Designing a minibinder against a bacterial beta-lactamase hydrolase-like protein

The site on this bacterial beta-lactamase hydrolase-like protein mixes nonpolar side chains, several of them flexible methionines, with acidic and basic ones. A binder has to cover the oily surface without stranding the charges away from water or a partner. All structures and binding outcomes here come from computation, and none has been measured.

Target sequence: MQDKMKINDNVTVGAQPSEDELRQLDQQGYKSVINFRGEGEDDQPLSPDAEGAKVTAQGMNYLHVPVAMGSMENKLVDQFRDKYVSLPKPVFAHCKSGKRAGAMVMMHLAAEQGMSGEQTLQKAEQMGFECEQEELRQFVKNYVDNHSK

Starting binder, 93 residues: MFFGFPDDVFNGPDDRQLGFELMFNPPADAARRDPELARRYVRLLLRIARRTLRRDPRRGRRRLRRLRRLRRLLERGDDDAFDRFFDRFLSGP

Folding the sequences together gives this model.
Amino acid sequence: MQDKMKINDNVTVGAQPSEDELRQLDQQGYKSVINFRGEGEDDQPLSPDAEGAKVTAQGMNYLHVPVAMGSMENKLVDQFRDKYVSLPKPVFAHCKSGKRAGAMVMMHLAAEQGMSGEQTLQKAEQMGFECEQEELRQFVKNYVDNHSK
Amino acid sequence: MFFGFPDDVFNGPDDRQLGFELMFNPPADAARRDPELARRYVRLLLRIARRTLRRDPRRGRRRLRRLRRLRRLLERGDDDAFDRFFDRFLSGP
């Protein structure tokens, strides 16, 4: 796995794993995989269903939450967060490049920690976590504001 | 990735992992526990602040001043002062 980012003890975010990398996840200690890719994306070695079959064949749990590139909806973040709570940890969460997975996990953690949306965006900028699309920035701010404890 | 760490600042997965740690699991007592790790945090944050300088010169200059102070505290081995000021840096604007 070339580009994994361990967020905390419970979740690591990364790019699309190859079939060989998928086979190694169980040996590396992961208990669950989350795939945020939709059907028929560029450079997608396995459909989400085919990936899921390989993940479950290794004894891991699999969650598929399809998030379109550049389009994110409250219901998808809610679905991820609801299911994530019960998934066995540690979790490997991915999309194509890791961007969608990183945003999903960031929103979850910010909401759990009681951050405001503005606080979340300021902290992200301070730590070099970039969001170049204004539409996505506004979505993140609103989601966290409305779901933060 | 639009919630990601740019390649010109983050040199590989180790740097990106530090970025997420600073966001969501910031260290308590970083210099007292592991001064080499504390130095890595400061080096990364300095690169980030230099990038901020281009987009927001006032904020970037303020962050650079604070981070340079943190670096000096590490160089002097003043771990208690470092950890107090680092906690304030991570918690503030």

Initially, the binder's N-terminal loop lies along target G128 to E132, its first helix reaches target M5, I7 and M106, and its other helices gather around target K123 to E130. Each candidate is compared with the parent, the best design so far. Mutations are always in the binder.

1. F5->R with L45->A is disfavored by the calculation. In the parent, binder loop residue F5 rests against target G128 and F129, while L45, in binder helix 2, grazes target Q126 and M127. The candidate cannot be placed reliably. Lost nonpolar surface is a plausible cause, though either mutation could be responsible.

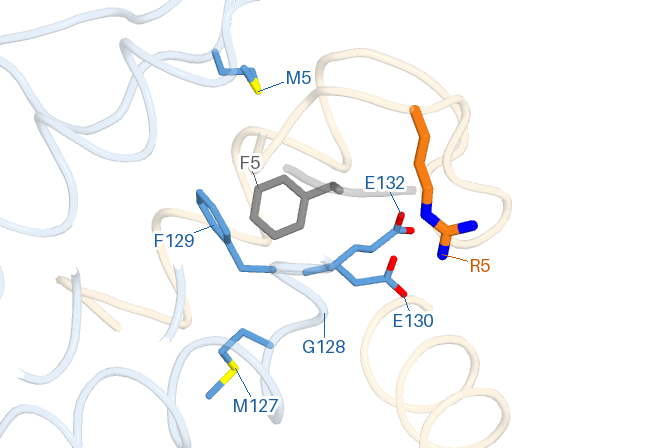
F5->R laid onto the parent's pose near target G128 and F129, with the old side chain gray, the new one orange and target residues blue. Throughout, dashed lines are the polar contacts of just the one model drawn; some don't hold up in repeat predictions, and the text doesn't count them.

2. The calculation disfavors P6->A. This proline in the binder's N-terminal loop lies against target E130, and the alanine version has no dependable pose. Because proline restricts the backbone, it may help hold the loop in shape as well as supplying contact.

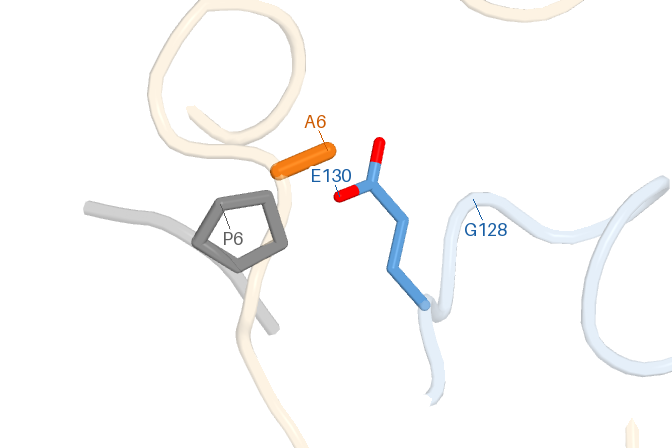
P6->A beside target G128 and E130.

3. Combining L45->T and R63->M gives a disfavored candidate. R63, in binder helix 3, forms a salt bridge with target E125 and leans on Q126, whereas binder L45 is peripheral. No trustworthy pose emerges. Methionine cannot replace the charge pair, which may explain the result, although a cost from the threonine is not excluded.

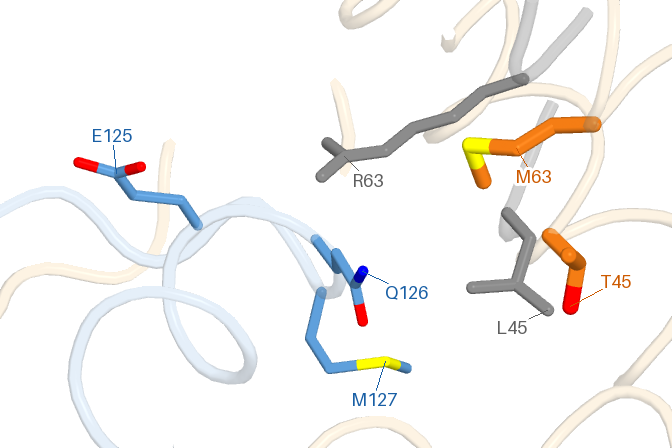
R63->M and L45->T with target E125, Q126 and M127.

4. F24->M is strongly disfavored by the calculation. F24, in binder helix 1, nestles among target M106, L109, A110 and Q113, and its backbone hydrogen-bonds to that glutamine. With methionine, the binder's placement becomes uncertain. Being nonpolar is apparently insufficient here, and the patch seems to suit a broad, rigid ring.

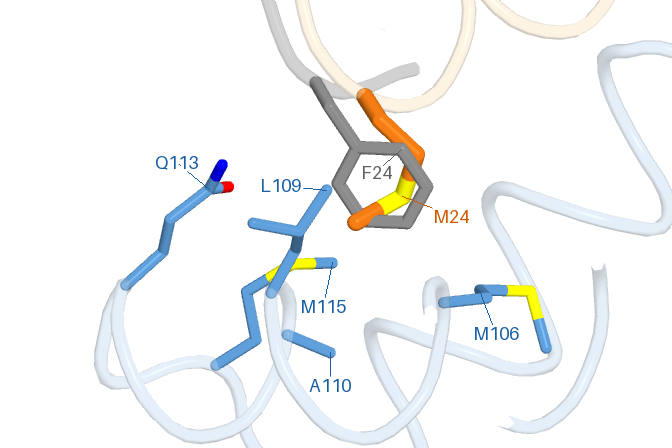
F24->M among target M106, L109, A110 and Q113.

5. The pair P13->A and S91->Y is disfavored. P13, in binder helix 1, only brushes target Q2 and K4, and S91, in binder helix 4, is similarly marginal at target K123. The candidate lacks a reliable pose, and such faint contacts do not explain why.

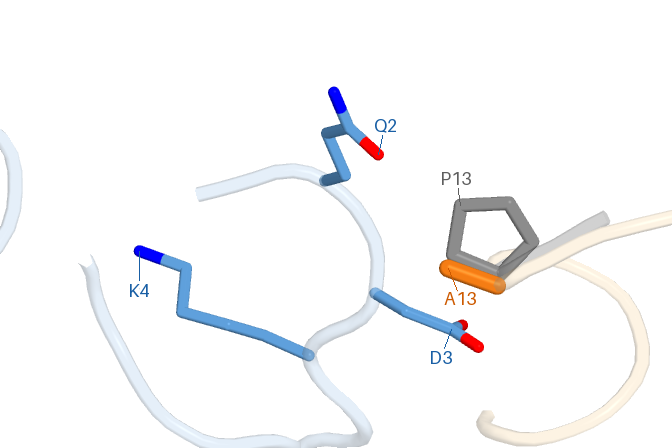
P13->A laid onto the parent's pose, near target Q2, D3 and K4.

6. With I48->F and R51->H, the candidate is disfavored by the calculation. Both sit in binder helix 2, where I48 meets target M127 and G128, and R51 forms a salt bridge with target E130. The new arrangement is unresolved. A shorter, mostly neutral histidine probably weakens the charge pair, and phenylalanine may crowd its neighbors, but the effects cannot be separated.

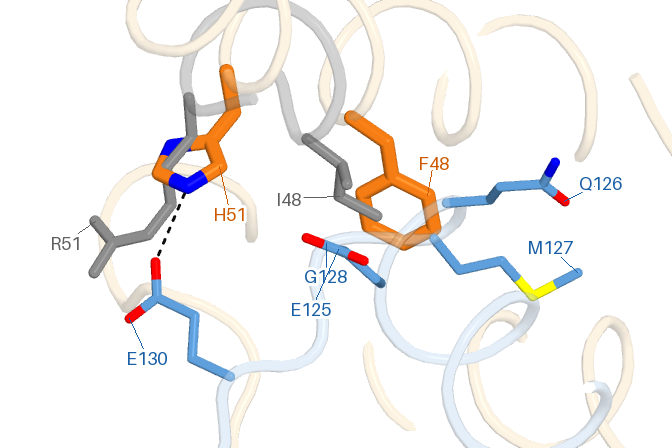
I48->F and R51->H facing target M127, G128 and E130.

7. The calculation strongly disfavors M1->D. The binder's first residue makes only glancing contact with target K99. Aspartate might be expected to pair with that lysine, yet no convincing complex results. The old contact does not account for so large a penalty, though a negative charge may be unwelcome at this end of the loop.

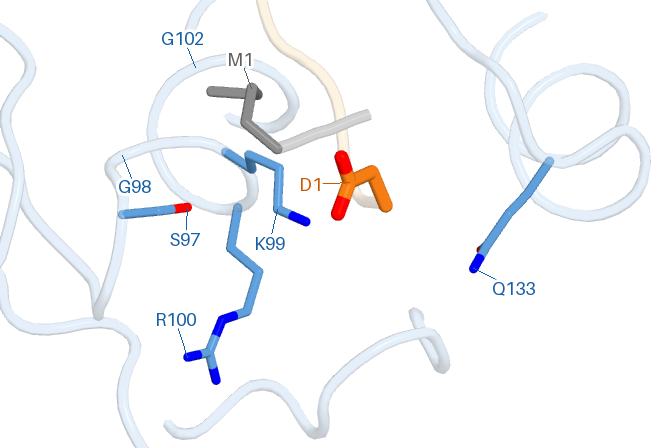
M1->D laid onto the parent's pose, near target G98, K99 and R100.

8. Together, G19->Y, M23->T and S91->Y are strongly disfavored. M23, in binder helix 1, is surrounded by target M106, K123, A124, M127 and F129, while binder G19 and S91 skim target M127 and K123, respectively. Without a reliable new pose, the likely explanations are that threonine underfills the methionine's space or that tyrosine is too bulky for the glycine's.

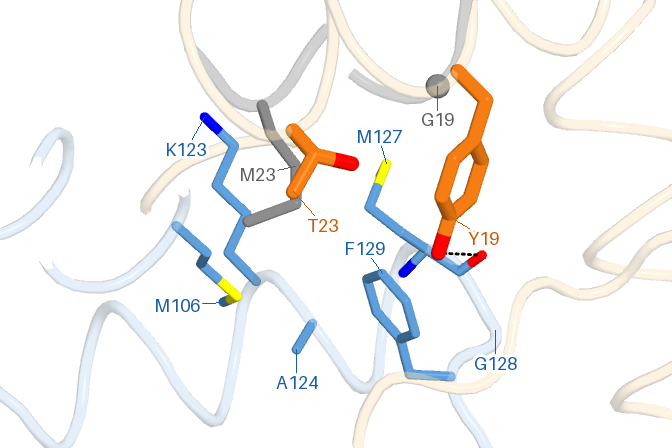
M23->T and G19->Y with target M106, K123, A124, M127 and F129.

9. F20->Q is strongly disfavored by the calculation. The parent's ring projects from helix 1 onto target M5, I7 and F129, a wholly nonpolar group. The candidate finds no clear placement, presumably because an amide gives up the aromatic surface and has little to hydrogen-bond with among those side chains.

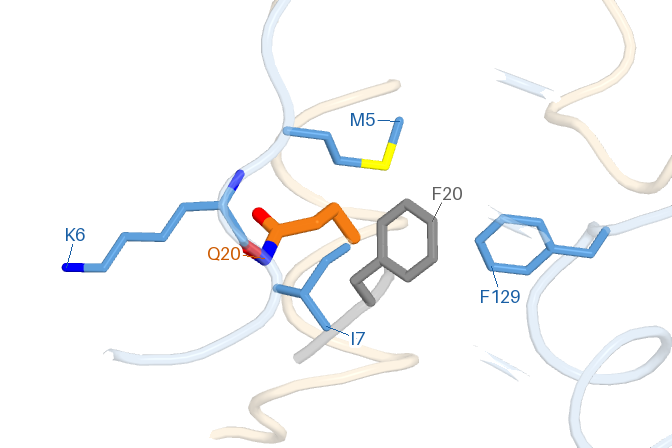
F20->Q near target M5, I7 and F129.

10. The calculation favors M1->L, E21->Q and I48->V together, and this candidate becomes the parent. Binder L1 settles against target K99, which methionine only grazed. Binder Q21, in helix 1, lightly reaches target K6 and I7, where glutamate had no lasting contact. The smaller binder V48 keeps target G128 but draws back from M127.

The loop also shifts: binder F2 trades target E132 for A103 and L136, and binder F5 trades target G128 for M5. Better nonpolar seating may underlie the gain, but no single mutation can be credited.

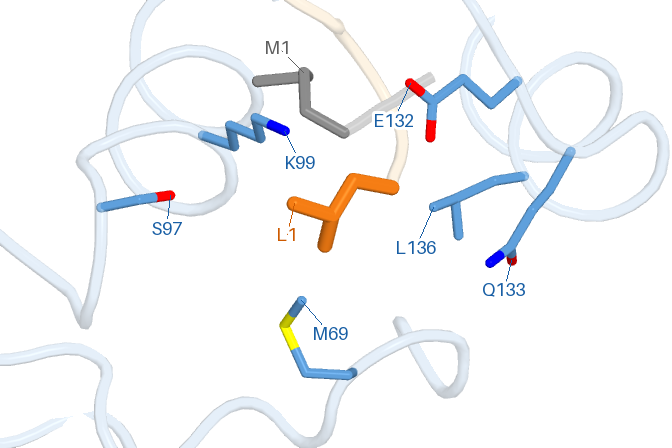
M1->L near target M69, K99 and L136, with the old binder laid onto the new pose.

11. F89->Y is strongly favored and is carried forward. In the current parent, F89 in helix 4 has no persistent contact with the target. Tyrosine lies against target Q126 and restores the backbone hydrogen bond to it seen in the starting design. Farther away, binder F20 gains target V13 and binder Q21 settles onto target I7. A more polar ring may suit the neighboring glutamine and help seat the whole binder, although no bond from the hydroxyl itself is evident.

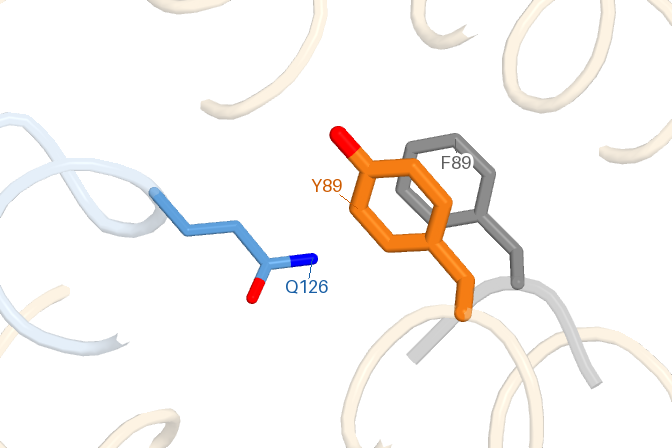
F89->Y beside target Q126.

12. L18->I with F20->Y is strongly disfavored by the calculation. In binder helix 1, neither residue at 18 engages the target, and Y20 keeps the phenylalanine's partners, target M5, I7, V13, G102 and F129. Binder F3 loses target L121, and binder F5 loses target G98 and K99. The contacts at the mutated positions leave the result unexplained, though beta-branched isoleucine could unsettle the helix.

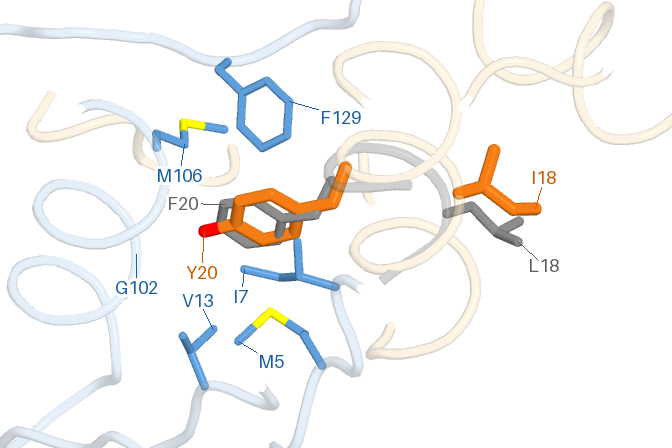
F20->Y and L18->I with target M5, I7, V13, G102 and F129.

13. The candidate carrying G19->I and P93->Q is strongly disfavored. Binder I19 presses against target M127 and F129, which glycine scarcely reached, while the binder's last residue stays off the target. Binder F10 loses target F129, and binder P13 loses target D3. Added bulk at 19 may displace neighbors, consistent with candidate 8, but neither candidate changes that position alone.

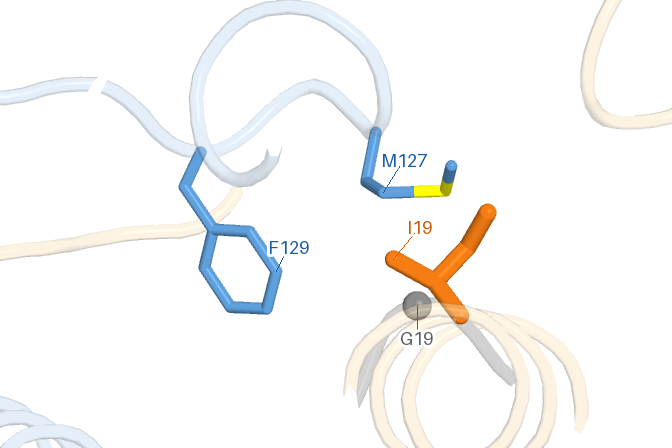
G19->I facing target M127 and F129.

14. F20->Y with D87->R is favored by the calculation, and both mutations enter the parent. Binder Y20 again keeps target M5, I7, V13, G102 and F129, and position 87, in binder helix 4, has no stable target partner before or after. Binder F5 loses target M5 and G98, so the contacts offer no clear reason for the gain. Since candidate 12 also contains Y20, the difference between the two points to the accompanying mutations. Tyrosine is acceptable here, but its own benefit is unproven.

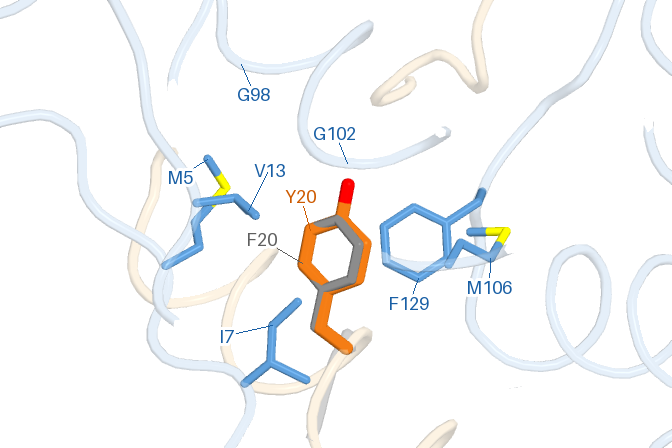
F20->Y among target M5, I7, V13, G102, M106 and F129.

15. The reversions L1->M and Y89->F are disfavored. Binder M1 keeps leucine's contact with target G70 and adds S71. Binder F89 retains the backbone hydrogen bond to target Q126 but no longer rests against that residue, and binder L90 loses target M127. Looser contact along helix 4 would agree with candidate 11, though position 1 may contribute.

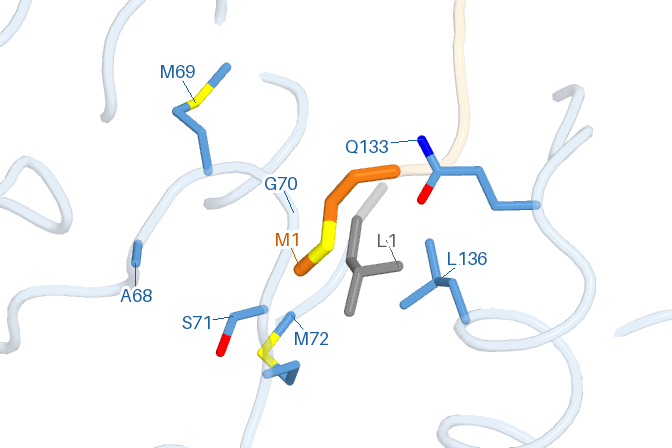
L1->M near target M69, G70 and S71.

16. The calculation strongly disfavors the set L1->Y, F10->I and Q17->M. Binder residue 1 moves from target G70 to K99, and binder loop residue 10 lets go of target G128 and F129. In helix 1, binder Q17 lies against target M5 and K6 and hydrogen-bonds to the K6 backbone, whereas methionine merely brushes target K4 and K6. Losing either the ring or the amide could be costly.

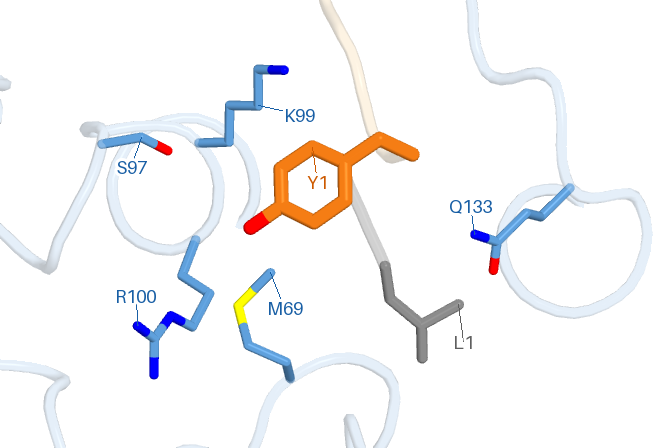
L1->Y near target M69, K99 and R100, with the old binder laid onto the new pose.

17. F2->K plus R16->H is strongly disfavored. Binder F2 covers target K99, R100 and A103, while lysine turns to target E132 and makes a hydrogen bond between backbones, perhaps repelled by the basic pair. In helix 1, binder H16 keeps target M5 but lacks arginine's salt bridge to target D3. The new contacts apparently fail to offset these combined losses.

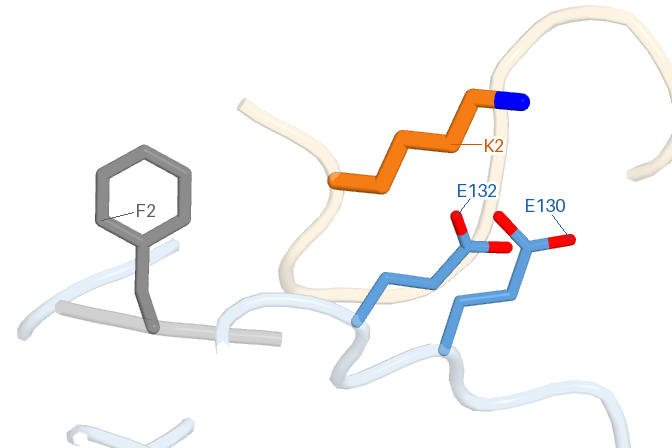
F2->K near target E130 and E132, with the old binder laid onto the new pose.

18. N25->M, Y89->T and L90->Q are together strongly disfavored by the calculation. Binder loop residue 25 gives up faint contact with target I7 and N8. Binder T89 loses target Q126 altogether, and binder Q90 only skims target K123 and M127, where leucine supplied a backbone hydrogen bond and nonpolar contact, respectively. Release of helix 4 is the likeliest explanation, without singling out a mutation.

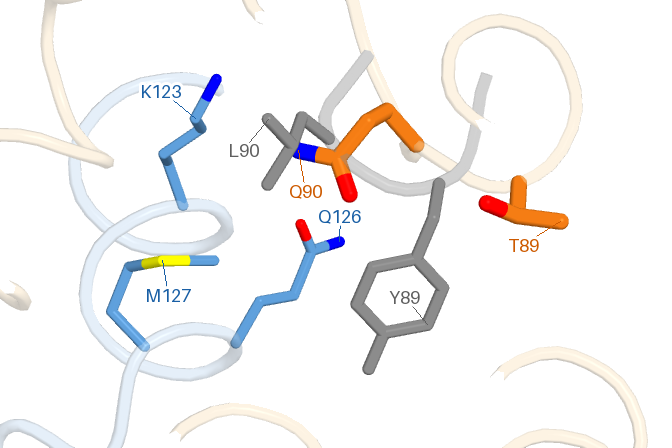
L90->Q and Y89->T beside target K123, Q126 and M127.

The best design is candidate 14, which carries M1->L, F20->Y, E21->Q, I48->V, D87->R and F89->Y. It is strongly favored over the start, and its interface is predicted with confidence.

Final sequence: LFFGFPDDVFNGPDDRQLGYQLMFNPPADAARRDPELARRYVRLLLRVARRTLRRDPRRGRRRLRRLRRLRRLLERGDDDAFDRFFRRYLSGP

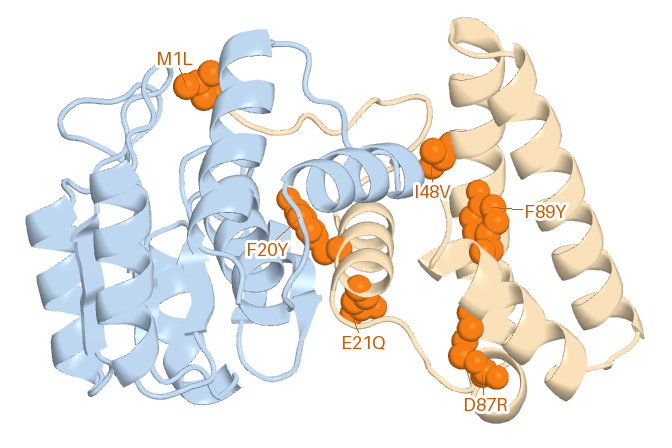
The final complex, with the target pale blue, the binder pale orange and side chains that differ from the start as orange spheres.

On this target, the predictions favor large nonpolar side chains over the central surface. Binder helix 1 supplies an aromatic ring at 20 for target M5, I7, V13 and F129, methionine at 23 for target M106 and A124, and phenylalanine at 24 for target M106, L109 and A110. The binder's loop adds phenylalanines at 2, 3, 5 and 10, with proline preferred to alanine at 6. In helix 4, binder Y89 against target Q126 is the clearest individual gain, and neighboring binder L90 covers target M127.

Around that center, the favored designs keep polar partners: binder R16 for target D3, binder R51 and R55 for target E130, binder R63 for target E125, and binder Q17 and Q21 for the backbone of target K6. None of these is tested alone. The predictions argue most directly against aspartate at binder position 1, glutamine at 20 and methionine at 24. More tentatively, they discourage bulk at 19, removal of the salt-bridging arginines, and replacement of Y89 and L90 with threonine and glutamine.